# Substitutions in a minibinder against a NIPSNAP domain-containing protein

Target, NIPSNAP domain-containing protein: MSNAPVTCEVRYRLDPDRIEDFKAYAKIWIKLIERHGGRHHGYFIPRERPTGIGISFPGVGEDGAGDIAIALFTFPDDEAYLTYREKVANDPDGIEANARFGKQPPFLGYERVFLQPLPTRD

Starting binder: SDEDYERFRDEAFDEAVRIARSAKNAAEGRRRIRAMVARRHRRNPGITPEQARRVIEQNIDVFYGGPP

The two are predicted to dock like this:
């Protein structure tokens, strides 16, 4: 089990008809993550592409799908992250969120990536 | 039938919510959900074993599979 910080990125594929439900879902999980020892960096939902911009590094870069939202959060280490996952399962607010959204989640799918911070200063 | 499966699935979910609210821990919650679906399956012989397993897995994943 690692002692390095755990940054998690969750990429959600959204249903455009369920955006308000997704916002409600996001608000709850920001609170739950911060209650249980995490630092939430925010949810980011799709927006229109700015006009008049090009693709950097032609042939290598591309615009991503327009229906992706992202959540980003960090825990101090693996133990803290696993403790959060255990505790949130027994948190009454977490149970109610799962009851509210579990049958029909406000997203069509998700995938998750675990990252470590890259130092921004020498 | 599809209607029978959907009713079975929906009723089991409603009871799974009540189990999750009252269970002391995840192990108890998982055990009670499995027993609850098995009981409902015995009362609904038109539900296949595969359908019952699917409902168990779905309910356990919702409450005990962990957040994204």
């Amino acid at each position: 089990m690692s002692n390095a910080p755990v940054t998690c990125e969750v990429r959600y594929r959204l249903d455009p008809d369920r955006i308000e439900d997704f916002k409600a879902y996001a608000k709850i999980w920001i609170k739950l993550i911060e209650r249980h020892g995490g630092r939430h960096h925010g949810y980011f939902i799709p927006r229109e592409r700015p006009t008049g911009i090009g693709i950097s590094f032609p042939g290598v870069g591309e615009d991503g799908a327009g229906d992706i939202a992202i959540a980003l959060f960090t825990f101090p280490d693996d133990e803290a992250y696993l403790t959060y996952r255990e505790k949130v399962a027994n948190d009454p607010d977490g149970i109610e969120a799962n009851a509210r959204f579990g049958k029909q989640p406000p997203f069509l799918g998700y995938e998750r990536v675990f990252l470590q911070p890259l130092p921004t200063r020498d | 039938s599809d209607e029978d499966y959907e009713r079975f699935r929906d009723e089991a979910f409603d009871e799974a919510v009540r189990i999750a609210r009252s269970a002391k821990n995840a192990a108890e919650g998982r055990r009670r959900i499995r027993a609850m679906v098995a009981r409902r399956h015995r009362r609904n012989p038109g539900i296949t074993p595969e359908q019952a397993r699917r409902v168990i897995e779905q309910n356990i994943d919702v409450f005990y599979g962990g957040p994204p």

All structures and binding effects described here were computed, not measured.

## Round 1: D10E+A20Y

In the starting design, the first baseline, binder Asp10 formed a salt bridge with target Lys103, and Ala20 grazed target Ile95. The variant scored far below the baseline. It had no reliable pose, so crowding by the much larger tyrosine was only a possible explanation.

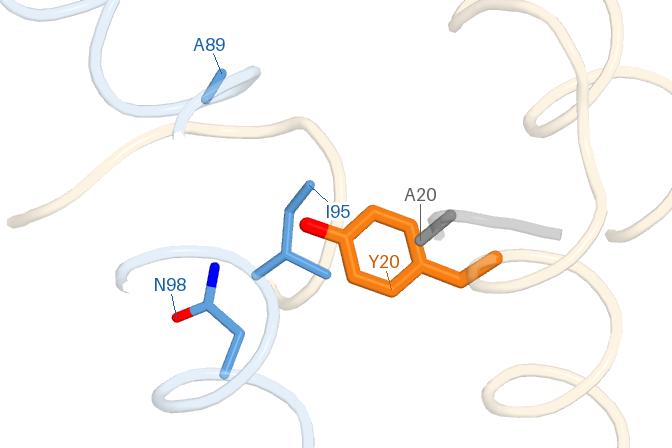
A20Y beside target Ala89, Ile95 and Asn98, with the old side chain gray, the new one orange and target residues blue. Here and below, any dashes link polar atoms that lie close in one sampled model; only those that persist from model to model count as bonds in the text.

## Round 2: F13M+R21L+A26I

Binder Phe13 lay against target Ala99 and Lys103, Arg21 paired with target Glu96, and Ala26 brushed target Asn90. The predicted effect was strongly negative. No dependable complex emerged, perhaps because an aromatic ring and a charge pair were removed together.

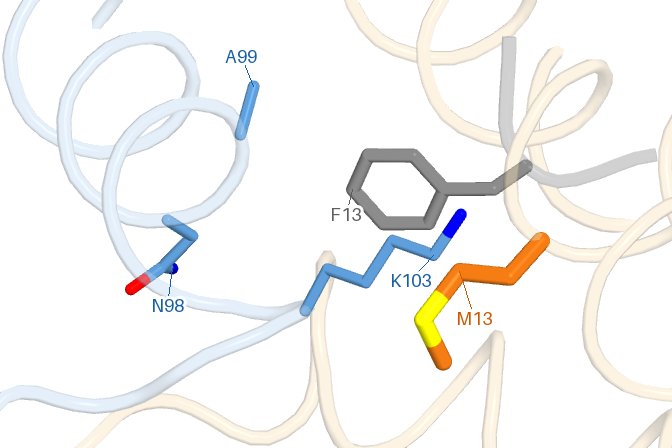
F13M with target Asn98, Ala99 and Lys103.

## Round 3: D10E+R21K+F63W

Binder Asp10 and Arg21 held the salt bridges, while Phe63 rested on target Asn98 and Ala99. This variant underperformed in silico. Lys21 kept its bridge and Trp63 also reached target Ile95. Glu10 merely leaned on target Lys103, which paired with binder Asp14 instead. These largely preserved contacts did not explain the decline.

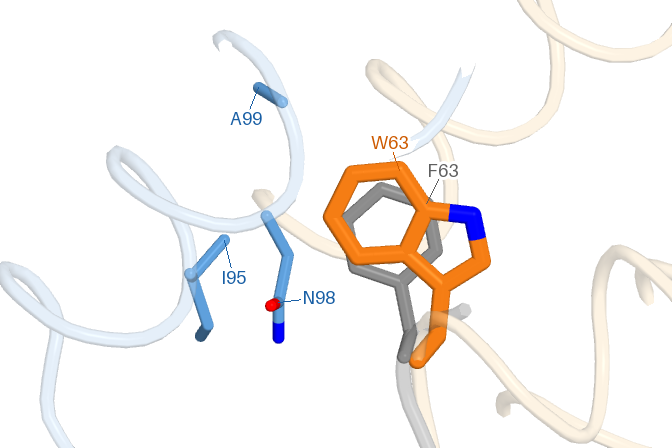
F63W with target Ile95, Asn98 and Ala99.

## Round 4: D10E+F13H+R21F

Binder Asp10 and Phe13 both met target Lys103, and Arg21 bridged to target Glu96. The substitutions were predicted to impair binding severely, and the binder could not be placed with confidence. Histidine's polarity and phenylalanine's lack of charge may each have suited their new surroundings poorly.

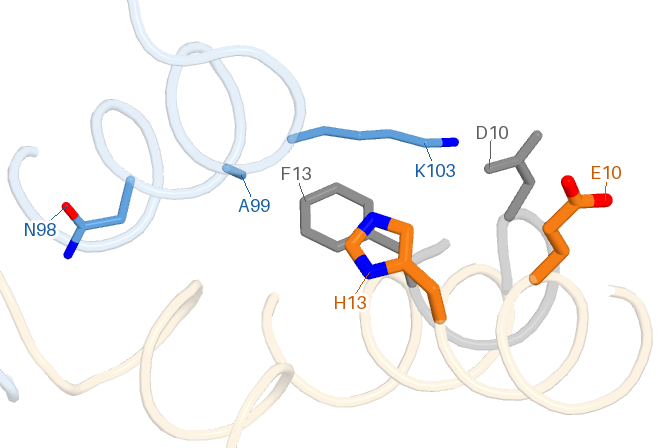
F13H+D10E near target Asn98, Ala99 and Lys103.

## Round 5: D10S+F13L+G66Q

Binder Asp10 and Phe13 engaged target Lys103, while Gly66, in the C-terminal tail, just reached target Arg85. The result fell far below the baseline, with no trustworthy pose. Leucine preserved hydrophobicity, but losing the flat ring, the neighboring charge or glycine's flexibility could each have mattered.

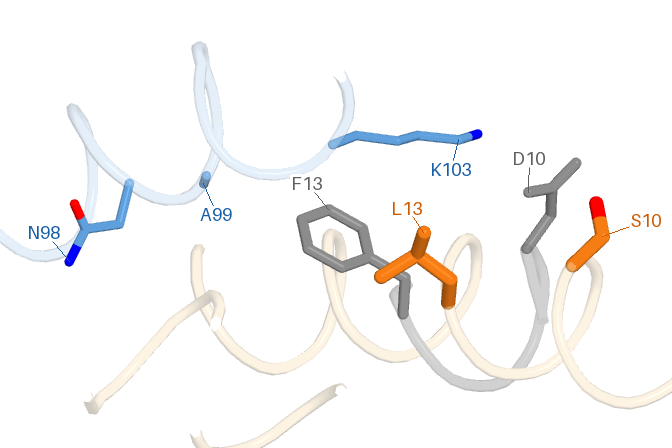
F13L+D10S near target Asn98, Ala99 and Lys103.

## Round 6: V62D+F63Y

In the binder's third helix, Val62 touched target Asn98 and Gly102, its backbone hydrogen-bonding to the former, and Phe63 covered target Asn98 and Ala99. The variant was predicted to bind much more weakly. Its placement was uncertain; burying a carboxylate and a hydroxyl in this close-packed patch was plausibly costly.

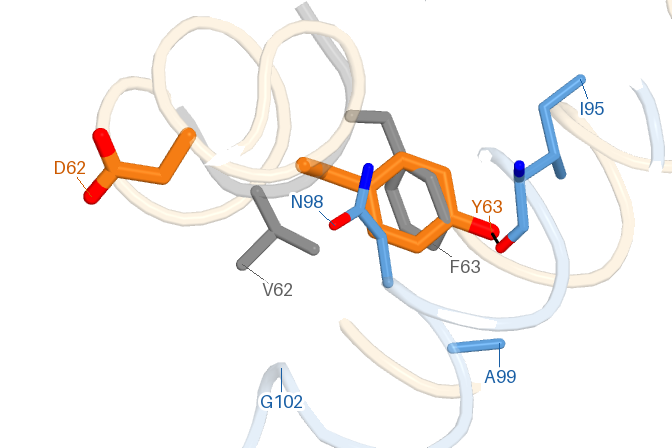
F63Y+V62D with target Ile95, Asn98, Ala99 and Gly102.

## Round 7: F13V+D14I+A20K

Along the binder's first helix, Phe13 contacted target Ala99 and Lys103, while Asp14 and Ala20 skimmed target Lys103 and Ile95, respectively. The design underperformed by a wide margin in silico and yielded no credible pose. Valine and isoleucine, both beta-branched, may have weakened the helix just as its ring was lost.

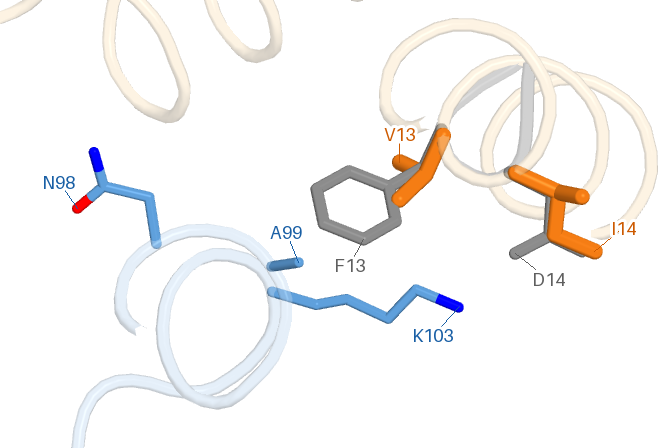
F13V+D14I overlaid on the baseline pose, with target Asn98, Ala99 and Lys103.

## Round 8: F13A+A20K+G66V

Binder Phe13 sat on target Ala99 and Lys103, whereas Ala20 and Gly66 made only glancing contact with target Ile95 and Arg85. The predicted effect was large and negative, and the binding geometry was unresolved. Alanine probably left a gap, and valine may have restricted the tail's backbone.

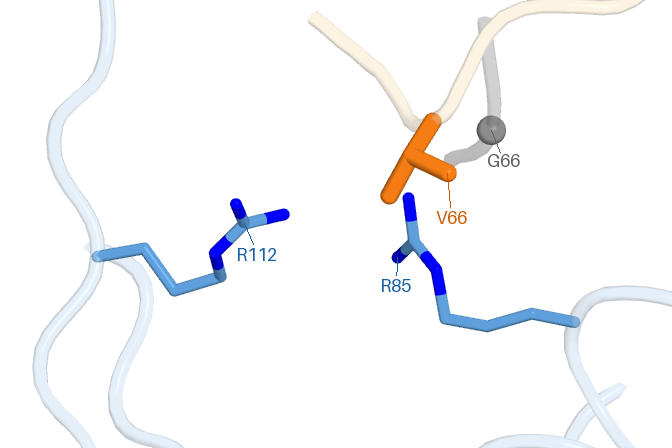
G66V overlaid on the baseline pose, with target Arg85 and Arg112.

## Round 9: V17T+P68F

Binder Val17 pressed on target Ala99, and the terminal Pro68 on target Tyr12 and Tyr110. The pair scored below the baseline. Phe68 entered a hydrophobic pocket of target Val10, Tyr12, Tyr25, Trp29, Ile33 and Phe73. However, Thr17 hardly reached target Ala99, Phe13 lost it, and binder Pro67 released target Tyr84 and Arg85. These losses may have outweighed the filled pocket.

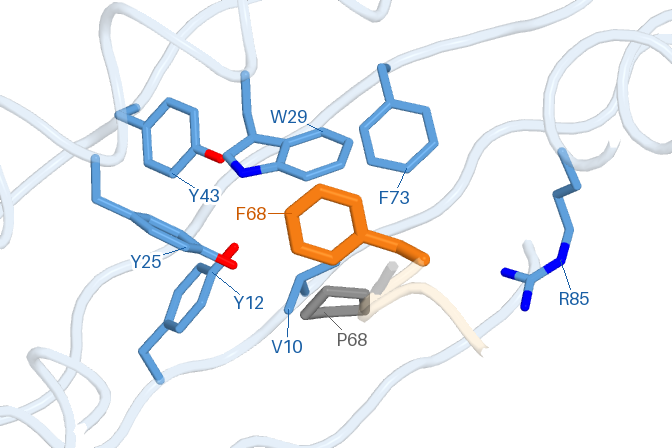
P68F among target Val10, Tyr12, Tyr25, Trp29, Tyr43, Phe73 and Arg85.

## Round 10: P67Y+P68F

Binder Pro67 nestled against target Trp29, Tyr84 and Val88, its backbone bonded to target Arg85; Pro68 met target Tyr12 and Tyr110. Replacing both was predicted to impair binding. Phe68 again found the pocket, but Tyr67 made only a backbone hydrogen bond to target Tyr84. The prolines' packing and stiffness were possibly worth more than the added rings.

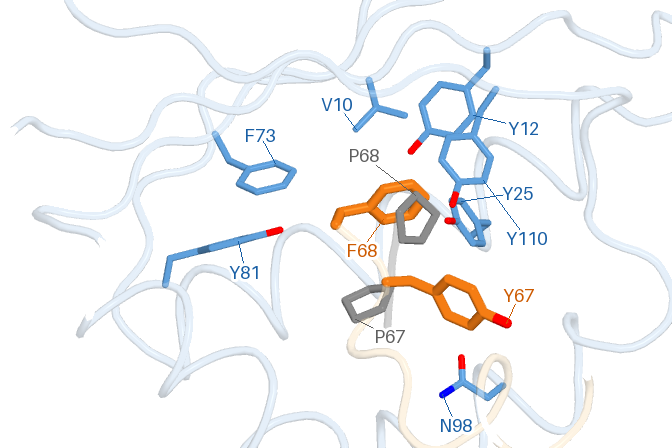
P68F+P67Y among target Val10, Tyr12, Tyr25, Phe73, Tyr81, Asn98 and Tyr110.

## Round 11: D10N+A20L+G65D

Binder Asp10 paired with target Lys103, Ala20 grazed target Ile95, and the Gly65 backbone bonded to target Arg85. The variant outperformed the baseline in silico, and all three substitutions were carried forward.

Leu20 packed against target Ile95, and the Asp65 backbone bonded to target Arg85 and Arg112, a basic neighborhood likely to welcome an acid. Asn10 rested on target Lys103, which gained a salt bridge from binder Asp14 and a hydrogen bond to its backbone from binder Arg9. Binder Pro67 lost contacts, and no substitution could be credited alone.

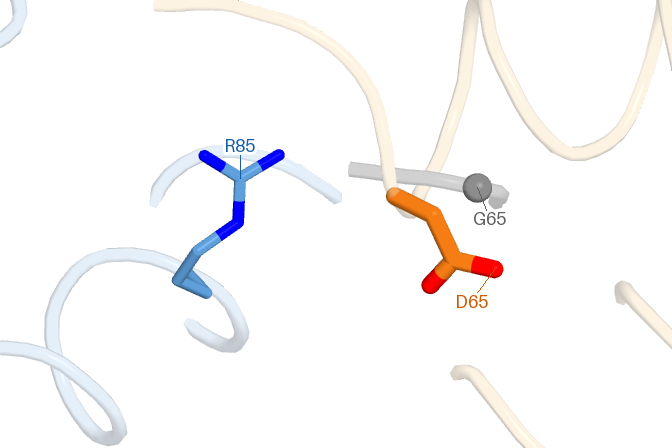
G65D beside target Arg85.

## Round 12: F13T+R21H+F63S

Binder Phe13 now spanned target Ala99, Gly102 and Lys103, Arg21 paired with target Glu96, and Phe63 touched target Asn98. The variant scored far below the new baseline. It lacked a reliable pose, probably because small polar side chains could not replace two interface rings, nor histidine the arginine's charge.

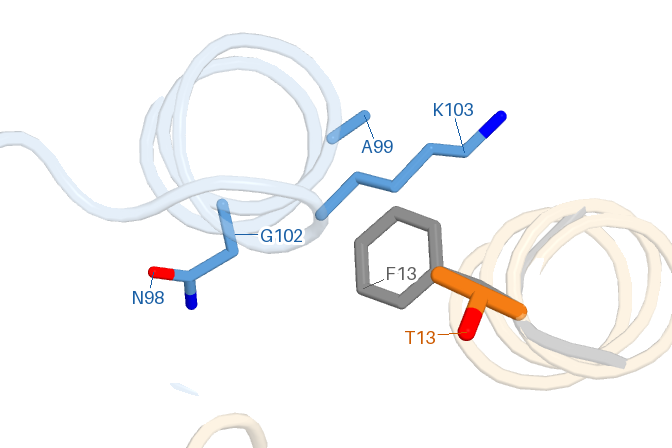
F13T overlaid on the baseline pose, with target Asn98, Ala99, Gly102 and Lys103.

## Round 13: N10E+D61E+G66Q

Binder Asn10 touched target Lys103, Asp61 hydrogen-bonded to target Tyr110, and the Gly66 backbone engaged target Arg85 and Arg112. Much weaker binding was predicted. Both glutamates scarcely reached their partners. Gln66 gained target Trp29 but lost Arg112, and binder Tyr64 and Asp65 lost their backbone bonds to target Arg85, suggesting that the tail's shape relied on glycine.

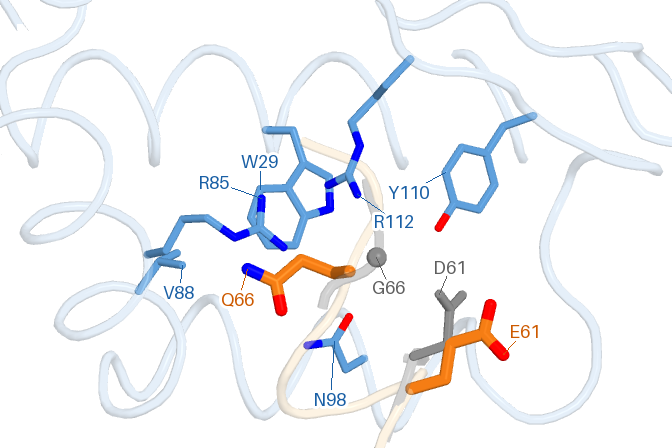
G66Q+D61E with target Trp29, Arg85, Val88, Asn98, Tyr110 and Arg112.

## Round 14: F13V+D65Y

Binder Phe13 covered target Ala99, Gly102 and Lys103, while the Asp65 backbone held target Arg85 and Arg112. The predicted effect was sharply negative, and no convincing complex formed. Removing both the ring and the acid may have loosened two separate parts of the interface.

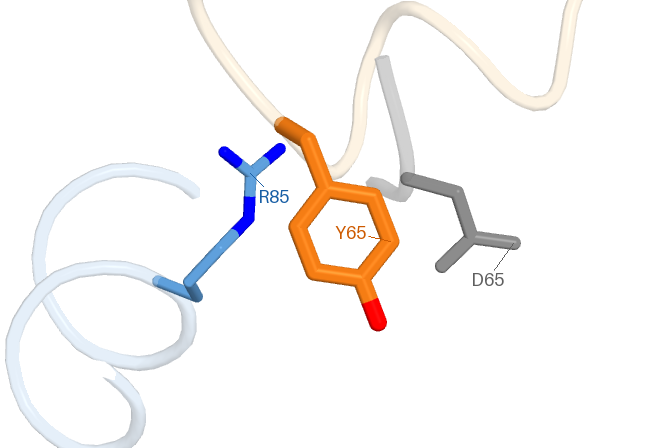
D65Y overlaid on the baseline pose, beside target Arg85.

## Round 15: A26S+D61E

Binder Ala26, in the second helix, had no consistent partner; Asp61 packed against and hydrogen-bonded to target Tyr110. The variant scored about level with the baseline and was not kept. Ser26 bonded to target Glu86 through both backbone and side chain, and Glu61 retained target Tyr110. Loss of the bond from binder Asp65 to target Arg85 may have offset the gain.

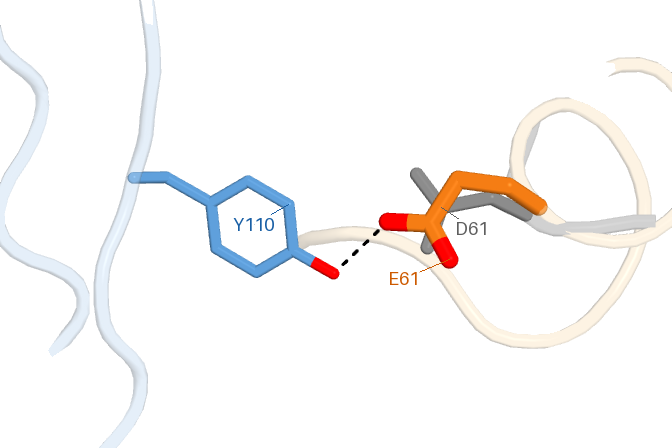
D61E beside target Tyr110.

## Round 16: A26S+P45G+P68W

Binder Ala26 and Pro45 made no lasting target contact. Pro68 by now lay against target Trp29, Ile33 and Phe73, its backbone bonded to target Tyr84 and Arg85. The variant was predicted to bind more tightly and became the baseline.

Trp68 packed against target Trp29, Arg85, Val88 and Asn98 and hydrogen-bonded to the last, while Ser26 again engaged target Glu86. Gly45 had no partner, and target Tyr110 traded binder Asp61 for the Asp65 backbone. The indole, offering both broad surface and a hydrogen-bond donor, was a plausible contributor, though it was not tested alone.

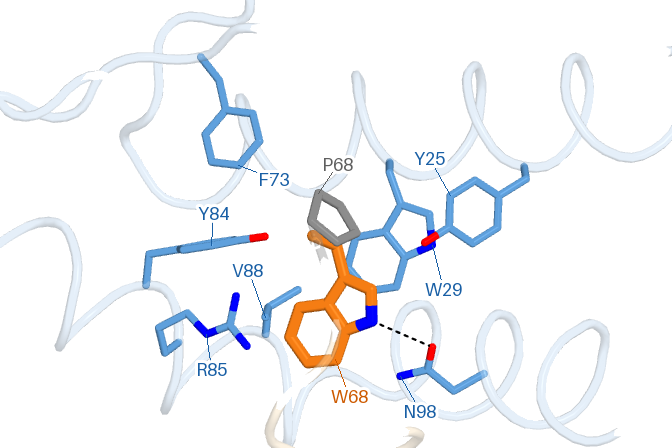
P68W among target Tyr25, Trp29, Phe73, Tyr84, Arg85, Val88 and Asn98.

## Round 17: L20A+D61E

Binder Leu20 leaned on target Ile95, and Asp61 no longer had a steady partner. The predicted effect was positive, and both substitutions entered the baseline. Glu61 restored packing and hydrogen bonding with target Tyr110, which the Asp65 backbone released. Its extra reach may have mattered now because aspartate had lost the contact it held in round 15. Ala20 gave up most contact with target Ile95, but binder Phe63 regained target Ala99, perhaps through a closer fit.

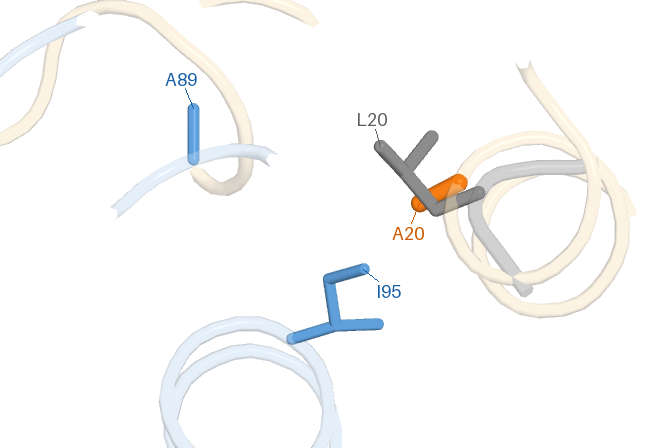
L20A with target Ala89 and Ile95.

## Round 18: N10Y+V62R+W68F

Binder Asn10 touched target Lys103, Val62 met target Asn98 and Gly102, and Trp68 hydrogen-bonded to target Asn98. The variant underperformed in silico. Tyr10 and Arg62 reached target Gln104 and Pro105, respectively, but target Asn98 lost the valine's packing and the indole's hydrogen bond, and binder Phe63 left target Ala99. Peripheral gains apparently did not repay central losses.

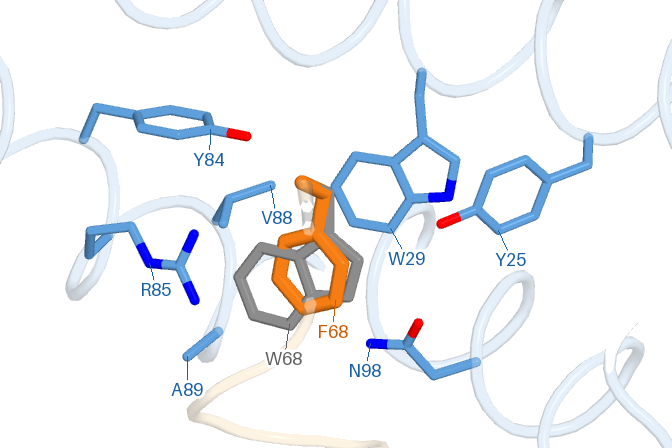
W68F among target Tyr25, Trp29, Tyr84, Arg85, Val88, Ala89 and Asn98.

## Round 19: F13Y+V17W+V62S

Binder Phe13, Val17 and Val62 together covered target Asn98, Ala99, Gly102 and Lys103. The design scored far below the baseline. Tyr13 and Ser62 added hydrogen bonds to the target backbone, and Trp17 bonded to target Glu96, which lost its salt bridge with binder Arg21. The bulky indole may have displaced that arginine, while serine gave up valine's nonpolar packing.

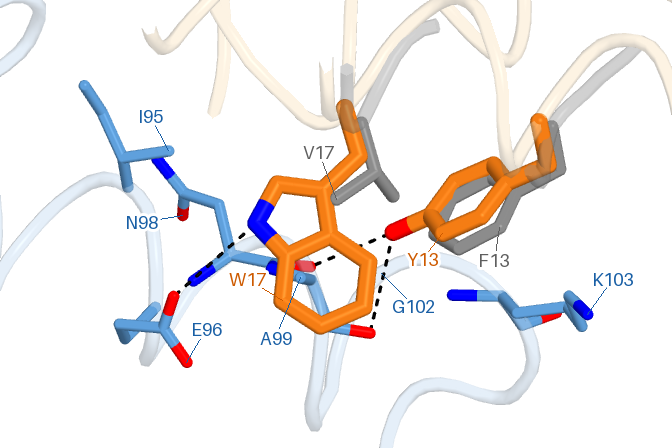
F13Y+V17W with target Ile95, Glu96, Asn98, Ala99, Gly102 and Lys103.

## Final design: D10N+A26S+P45G+D61E+G65D+P68W

The best design came from round 17. It scored far above the start, and its interface was predicted with confidence.

Final binder: SDEDYERFRNEAFDEAVRIARSAKNSAEGRRRIRAMVARRHRRNGGITPEQARRVIEQNIEVFYDGPW

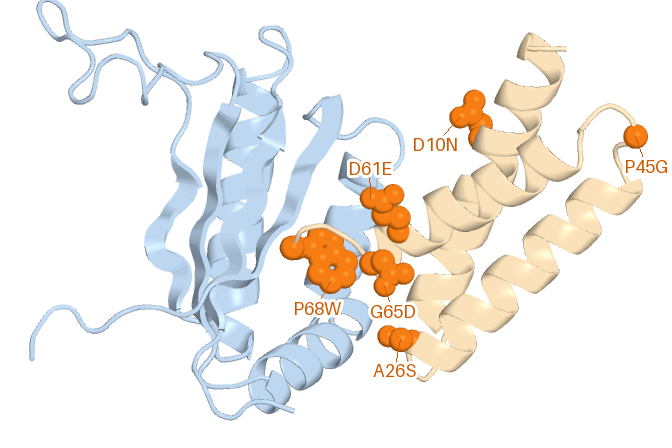
The final complex, with the target pale blue, the binder pale orange and side chains that differ from the start as orange spheres.

## What the predictions favored

Substitutions always came in groups, so these preferences remained inferences. Against the target surface from Asn98 to Lys103, the predictions favored nonpolar binder side chains: Phe13, Val17, Val62 and Phe63. Every variant that replaced Phe13 fared far worse. Around this core they favored matched polar partners: binder Asp14 with target Lys103, supported by binder Arg9 and Asn10; Arg21 with target Glu96; Ser26 with target Glu86; and Glu61 with target Tyr110. A small alanine sufficed at binder position 20.

In the binder's tail, the preferred arrangement was an acidic Asp65, a Gly66 presenting its backbone to target Arg85 and Arg112, a Pro67 against target Val10, Tyr12 and Tyr110, and a Trp68 that both packed near target Trp29 and hydrogen-bonded to target Asn98.

The predictions argued against polar or oversized replacements in the nonpolar core, a side chain at binder position 66, losing the positive charge at 21, and phenylalanine at 68 in the combinations tried. Extra contacts were not in themselves a sign of tighter predicted binding.